Designing a minibinder for a DUF2141 domain protein

A methionine set between two phenylalanines marks the binding site on this target, a DUF2141 domain-containing protein from Pseudomonadota. Neighbouring loops add a leucine, prolines and several charged side chains. The binder is a helical protein of 79 residues.

Target sequence: MTKPSRILLTLAVLTTAQAGAGDLTVAVNGIRSGEGEIRLMLFDREEGFRKEDKARQKLALPAVAGTVNAVFPGLPAGRYAVMVYHDENGNGKLDLRFGMFPKEGYGLSTNPKPLGPPKFKDAAFEVADTDSRIDIRLDY

Starting binder: QTLEERVGARLADRFLRIYETSRDPEERLRRFYELLERHRPAKEAFIEALERRRETDPRLRKAIEAFGDAYAEEWERQQ

Backbone model:
Amino acid sequence: MTKPSRILLTLAVLTTAQAGAGDLTVAVNGIRSGEGEIRLMLFDREEGFRKEDKARQKLALPAVAGTVNAVFPGLPAGRYAVMVYHDENGNGKLDLRFGMFPKEGYGLSTNPKPLGPPKFKDAAFEVADTDSRIDIRLDY
Amino acid sequence: QTLEERVGARLADRFLRIYETSRDPEERLRRFYELLERHRPAKEAFIEALERRRETDPRLRKAIEAFGDAYAEEWERQQ
Repeated sequence: MTKPSRILLTLAVLTTAQAGAGDLTVAVNGIRSGEGEIRLMLFDREEGFRKEDKARQKLALPAVAGTVNAVFPGLPAGRYAVMVYHDENGNGKLDLRFGMFPKEGYGLSTNPKPLGPPKFKDAAFEVADTDSRIDIRLDY
Repeated sequence: QTLEERVGARLADRFLRIYETSRDPEERLRRFYELLERHRPAKEAFIEALERRRETDPRLRKAIEAFGDAYAEEWERQQ
């Protein structure tokens, strides 16, 4: 007549209902070749934006012409920016011609067109407490 | 000389003139960014012209170095 297993299911539901976290899926579009890697940097503050060693989290995926999907799991609700580059030669950094022109494709969350180095506010977007998805188009 | 090469060469000349005629580094960067924005489709032709001419034109070489240093400094700046 009595089944205590409902108590265990109730506890499991309560432990999975944590607010303030969801997965961010980033679709990287416009990839021109399958050479090297697609590298993503996630930033959660203006200070240190654009600096790889200041990223909250980094991902690297094998490149595929067209589109790849990357996932930043378990993000608290907040404001974020994502910088992506196509590391075609596999050296782990965004190479610049003359110190100012990316040699490789790169893109930013919100797909802005800044003059000069991008600012956090140009790429910033809100992440809610649920799963979310953004699209970033590479520019070569 | 192709049309694309002529466009690139003209942009390299304007880039050099921006370097030589701007009063301060802030004006120099602003004028350079405006040039790039106005001519986005010609970016590759411009870069090729810079590559070709920097080996034989010391004035252009100095301009390239100055803009590259200014861009890198702005890139590293905390906000």

All structures and changes in binding described here come from computation, not measurement. Each step edits the parent, meaning the best design so far, and is compared with it.

Step 1. Q: What does K43Q+Y71Q do? A: It ranks worse. In the parent, Lys43 on helix 3 hydrogen-bonds to the backbone of target Tyr140, and Tyr71 on helix 4 rests against target Met100, Gly116 and Pro117. The variant cannot be placed reliably. Polar glutamine may cover that nonpolar patch poorly, but the two edits cannot be separated.

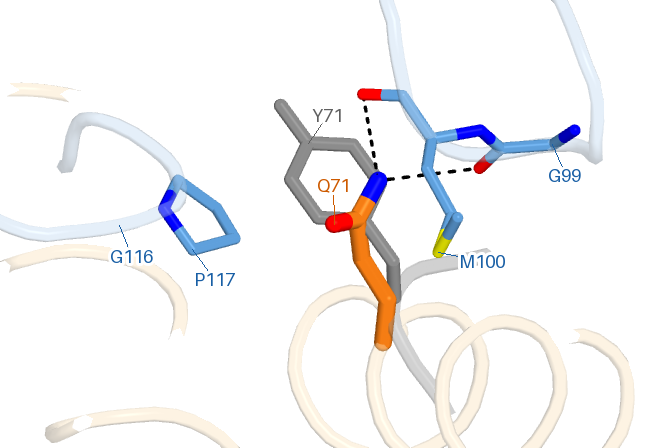
Y71Q beside target Met100, Gly116 and Pro117, with the old side chain gray, the new one orange and target residues blue. Only one of the repeated predictions is pictured each time, with dashes for its possible hydrogen bonds; a bond that most other predictions lack is treated as absent in the text.

Step 2. Q: How does R54V+I64W fare? A: The pair is predicted to weaken binding. Binder Arg54 and Ile64, on helices 3 and 4, both lie against target Phe98. The new pose is uncertain, so it is only an inference that valine reaches too short or tryptophan crowds the ring.

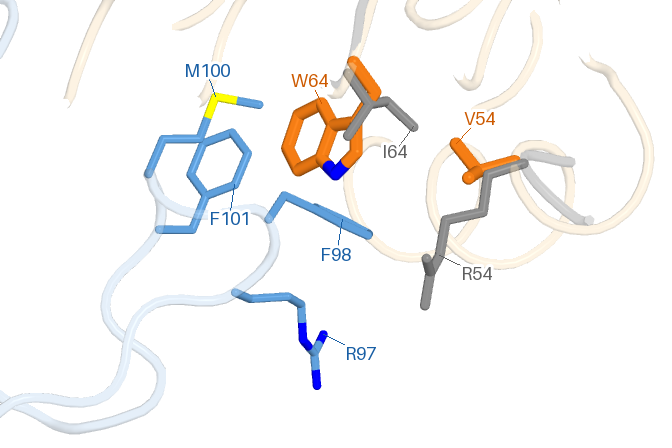
R54V+I64W, laid onto the parent's pose, near target Arg97, Phe98 and Phe101.

Step 3. Q: What about Y71M? A: It ranks about the same, so the parent stays. Methionine keeps the contact with target Met100 but gives up Gly116 and Pro117, and binder Trp75 leaves target Met83. A flexible nonpolar chain apparently serves as well as the ring.

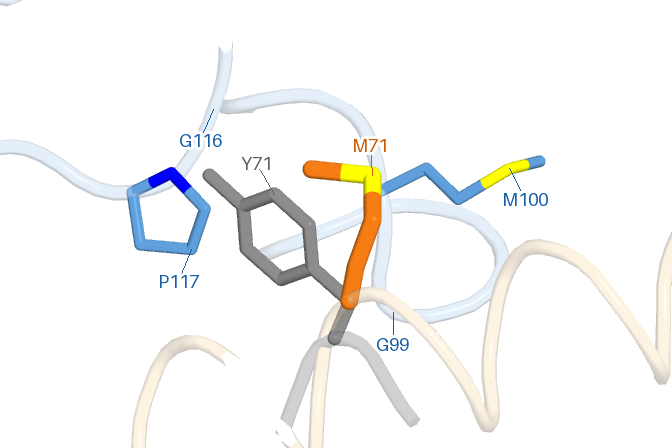
Y71M with target Met100, Gly116 and Pro117.

Step 4. Q: What follows from E44H+Q78S? A: It outperforms in silico and becomes the parent. On helix 3, Glu44's salt bridge to target Arg97 gives way to a hydrogen bond from His44 to the backbone of target Tyr140. Binder Lys43 now pairs with target Asp139. On helix 4, Gln78 grazes target Glu47, Gly48 and Lys51, while serine brushes only Lys51. The rearranged polar contacts may explain the gain, though neither edit is tested alone.

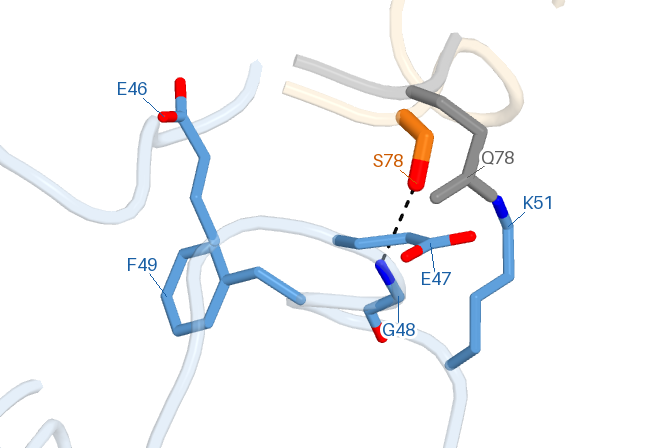
Q78S near target Glu47, Gly48 and Lys51.

Step 5. Q: How does E51W+E76W compare? A: It ranks far worse, with no dependable pose. In the parent, Glu51 on helix 3 leans on target Phe98, and Glu76 on helix 4 makes a backbone hydrogen bond to target Lys51. Bulk could be the trouble, as could removing two acids near a basic surface.

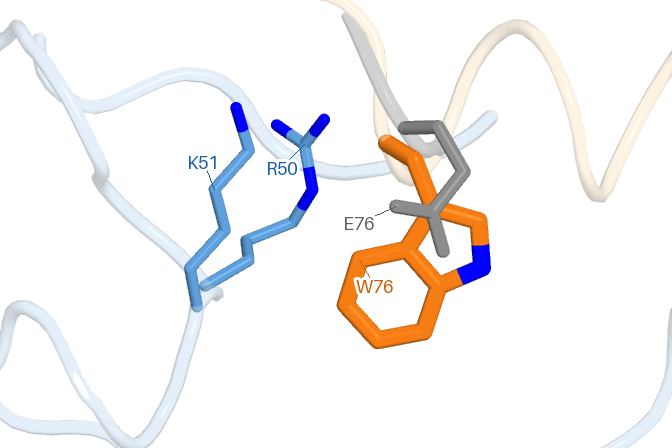
E76W beside target Arg50 and Lys51.

Step 6. Q: And E76D? A: Predicted binding is essentially unchanged, and the edit is not kept. Aspartate preserves both the negative charge and the backbone hydrogen bond to target Lys51, which should depend little on side-chain length.

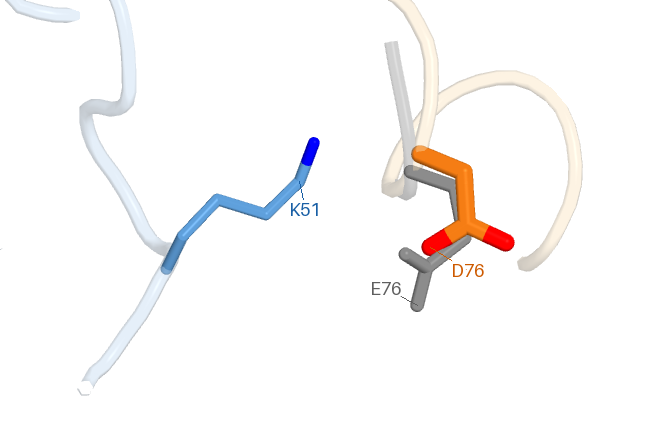
E76D beside target Lys51.

Step 7. Q: What does L50M do? A: It ranks level with the parent, which stays. Leu50 on helix 3 touches target Phe98, and methionine reaches target Phe101 as well. Either nonpolar chain seems to suit these rings, and the added contact brings no evident gain.

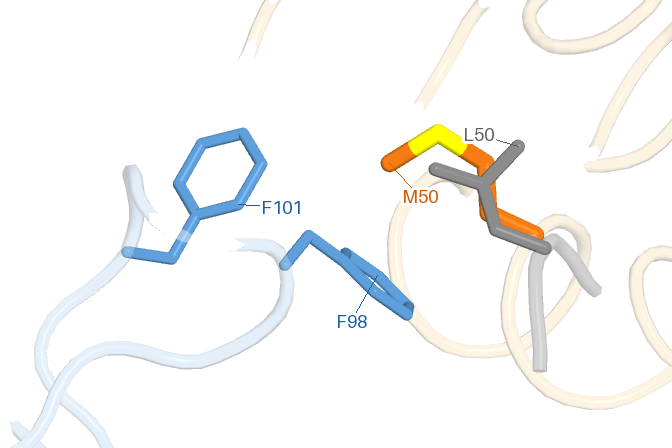
L50M with target Phe98 and Phe101.

Step 8. Q: What happens with R40D? A: The ranking barely moves, so Arg40 remains. This helix 3 arginine lies along target Lys113 and hydrogen-bonds to its backbone, whereas aspartate forms a salt bridge with it. Binder Ser78 gains a hydrogen bond to target Arg50, while binder Trp75 loses target Pro118. These exchanges may roughly cancel.

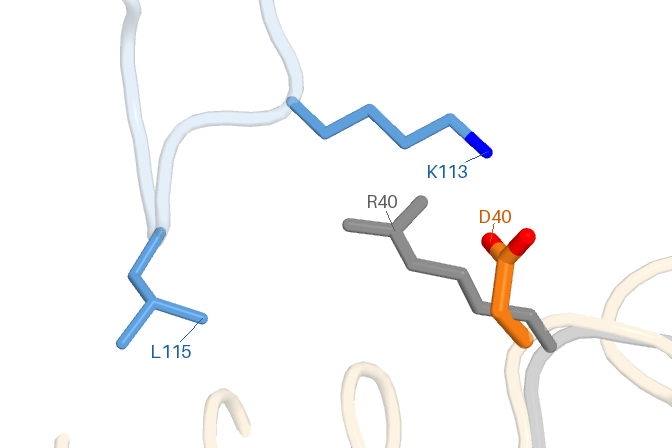
R40D near target Lys113 and Leu115.

Step 9. Q: How does Y71T+W75Q fare? A: It is predicted to destabilize the complex. Thr71 keeps target Pro117 but loses Met100 and Gly116. Trp75, also on helix 4, lies against target Arg50, Pro117 and Pro118; glutamine instead hydrogen-bonds to Arg50 and the Phe49 backbone. Helix 2 contacts shift, and binder Arg40 trades target Lys113 for Asp139. Lost nonpolar cover is a plausible cause.

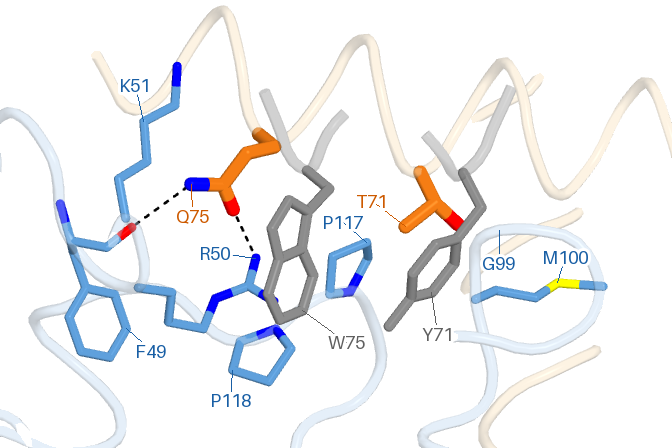
Y71T+W75Q among target Phe49, Arg50, Met100 and Pro117.

Step 10. Q: What about E74D? A: It performs much like the parent in silico and is set aside. The shorter helix 4 acid still touches target Pro117 but loses a backbone hydrogen bond to target Arg50. Binder Ser78 picks up such a bond, and binder Gln79 bonds to the target Gly48 backbone, perhaps compensating.

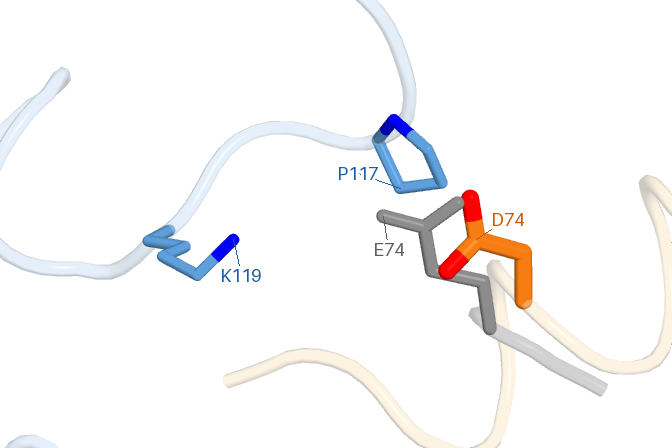
E74D near target Pro117 and Lys119.

Step 11. Q: What does R40K+I64R do? A: It underperforms by a wide margin in silico. The parent's Arg40 holds target Lys113 and its Ile64 meets target Phe98, but the variant's placement is unreliable. Since position 40 tolerates even aspartate, suspicion falls on putting a charge into the nonpolar contact at 64, though that edit is not isolated.

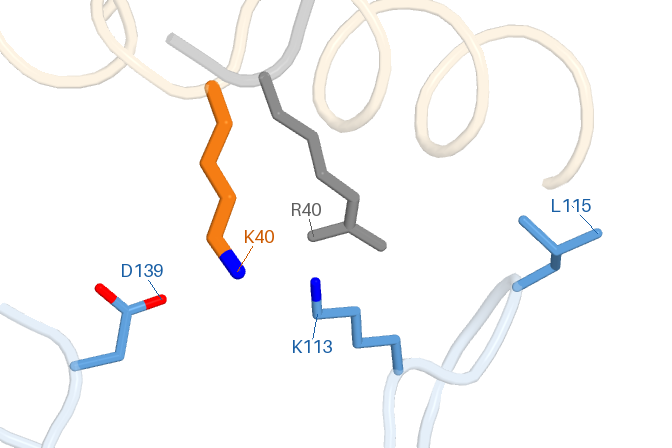
R40K near target Lys113, Leu115 and Asp139.

Step 12. Q: How does K43L compare? A: It ties with the parent and is not carried forward. The salt bridge to target Asp139 goes, leucine settles against target Phe101, and binder Arg40 reaches target Leu115. Nonpolar contact seems able to replace the charge pair.

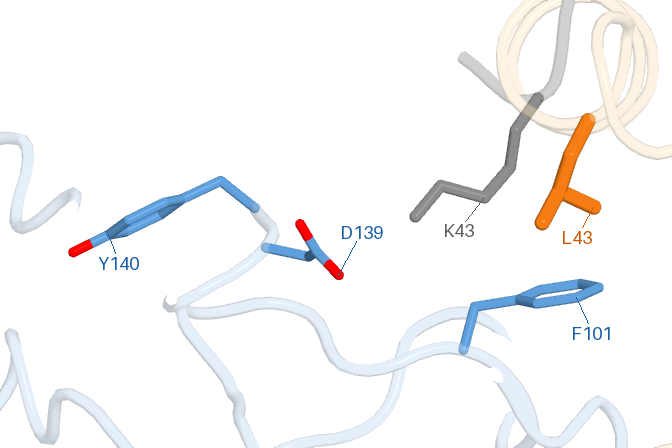
K43L with target Phe101, Asp139 and Tyr140.

Step 13. Q: What follows from F15V+E76W? A: The pair is predicted to weaken binding greatly, and no trustworthy pose emerges. Valine shortens helix 1's Phe15, which touches target Met100, while tryptophan replaces the acid beside target Lys51. E76W also appears in step 5, making it a suspect, but lost cover over Met100 could matter too.

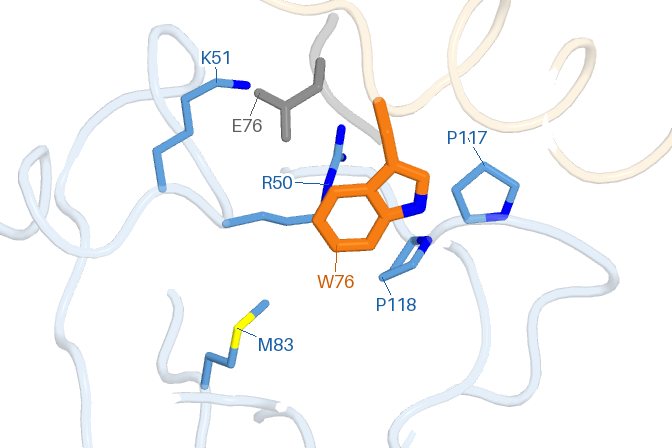
E76W with target Arg50, Lys51 and Pro117.

Step 14. Q: And L36Y+H44F? A: It ranks much worse. In the parent, Leu36 on helix 2 sits against target Phe101, and His44 bonds to the target Tyr140 backbone. Tyrosine may be too large, and phenylalanine's side chain cannot hydrogen-bond, but the pose is too uncertain to confirm either explanation.

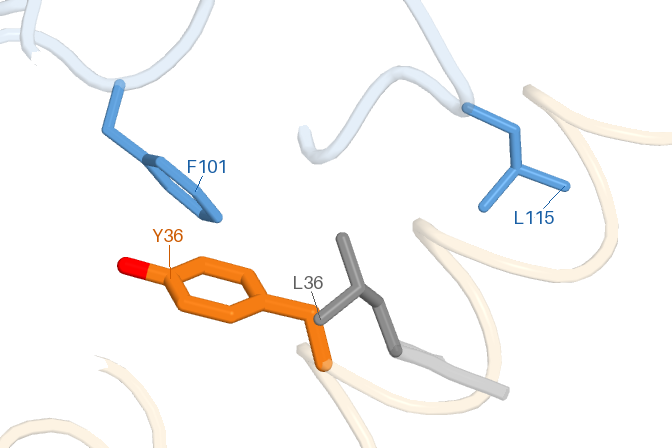
L36Y near target Phe101 and Leu115.

Step 15. Q: What does S78R do? A: It makes no real difference to the ranking, so serine stays. Ser78 only skims target Lys51, while arginine forms a salt bridge with target Glu47. At the interface's edge, such a pair may gain little over contact with water.

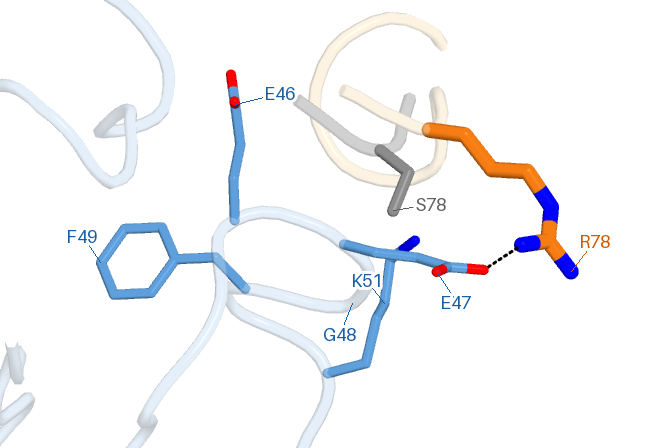
S78R near target Glu47 and Lys51.

Step 16. Q: How does R54M+Y71W fare? A: It underperforms in silico. Met54 keeps the contact with target Phe98, and Trp71 keeps target Met100 and Pro117 but loses Gly116. Binder Trp75 loses target Pro118 and its backbone bond to target Arg50, which new contacts with target Arg97 and Lys119 apparently fail to offset. The larger ring may nudge helix 4, although R54M could contribute.

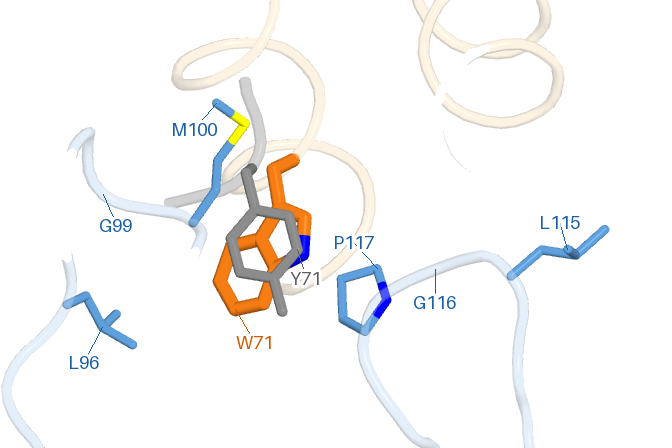
Y71W with target Met100, Gly116 and Pro117.

Step 17. Q: What happens with E48R+W75A? A: The pair is predicted to stabilize the complex and becomes the parent. Position 48 on helix 3 has no lasting target contact before or after. Ala75 gives up tryptophan's packing with target Arg50 and Pro118, yet keeps Pro117 and the backbone bond to Arg50. Binder Gln79 now meets Arg50 and bonds to the target Phe49 backbone, and binder Glu51 reaches target Arg97. Less bulk may let the helix end settle, but an indirect effect of E48R remains possible.

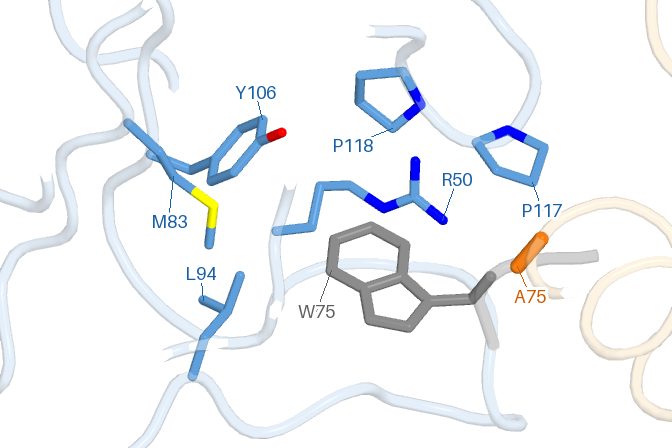
W75A among target Arg50, Pro117 and Pro118.

Step 18. Q: What about K43I? A: It is predicted to strengthen binding and is kept. Isoleucine abandons the salt bridge to target Asp139 and only grazes target Leu115, while binder Leu36 gains contact with Leu115. The branched chain may help organize this nonpolar patch. Leucine gives no gain here in an earlier parent, so hydrophobicity alone may not explain it.

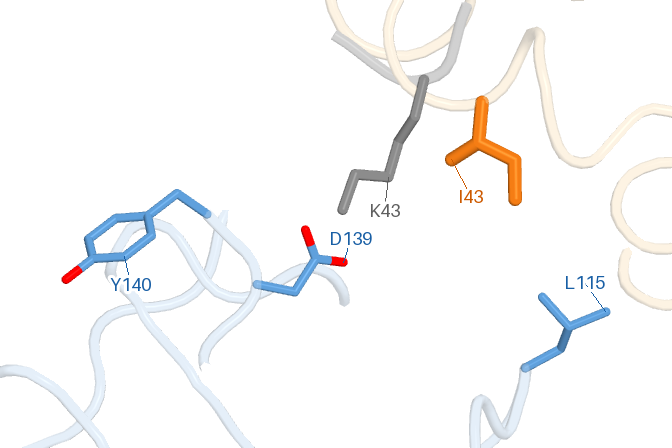
K43I near target Leu115, Asp139 and Tyr140.

The best design carries K43I+E44H+E48R+W75A+Q78S. It ranks far better than the start, and its interface is predicted with confidence.

Final binder: QTLEERVGARLADRFLRIYETSRDPEERLRRFYELLERHRPAIHAFIRALERRRETDPRLRKAIEAFGDAYAEEAERSQ

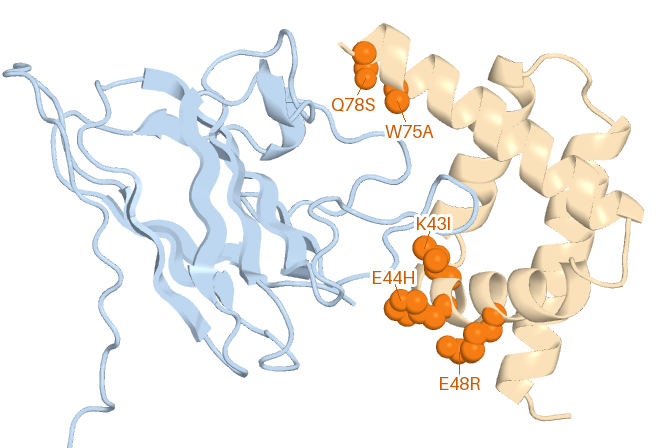
The final complex, with the target pale blue, the binder pale orange and side chains that differ from the start as orange spheres.

The predictions favor a binder that wraps the target's nonpolar loop residues. Binder Phe32, Leu36, Phe46 and Ile47 cover target Phe101, while Leu50, Ile64 and the stems of Glu51 and Arg54 surround target Phe98. Binder Phe67 and Tyr71 cover target Met100, and Tyr33, Leu36 and Glu37 meet target Leu115. Position 71 accepts tyrosine or methionine, position 50 leucine or methionine, and position 43 does best with isoleucine.

At the rim, binder Glu51 pairs with target Arg97, Arg40 holds the target Lys113 backbone, and the small Ala75 and Ser78 hydrogen-bond to target Arg50. Either acid suits position 74 or 76, and new salt bridges at the edge bring no predicted gain. The edits to avoid, with the caveat that each is seen only in a pair, are tryptophan at 51 or 76, bulk or charge at 64, tyrosine at 36, phenylalanine at 44, valine at 15 or 54, and glutamine, threonine or tryptophan at 71.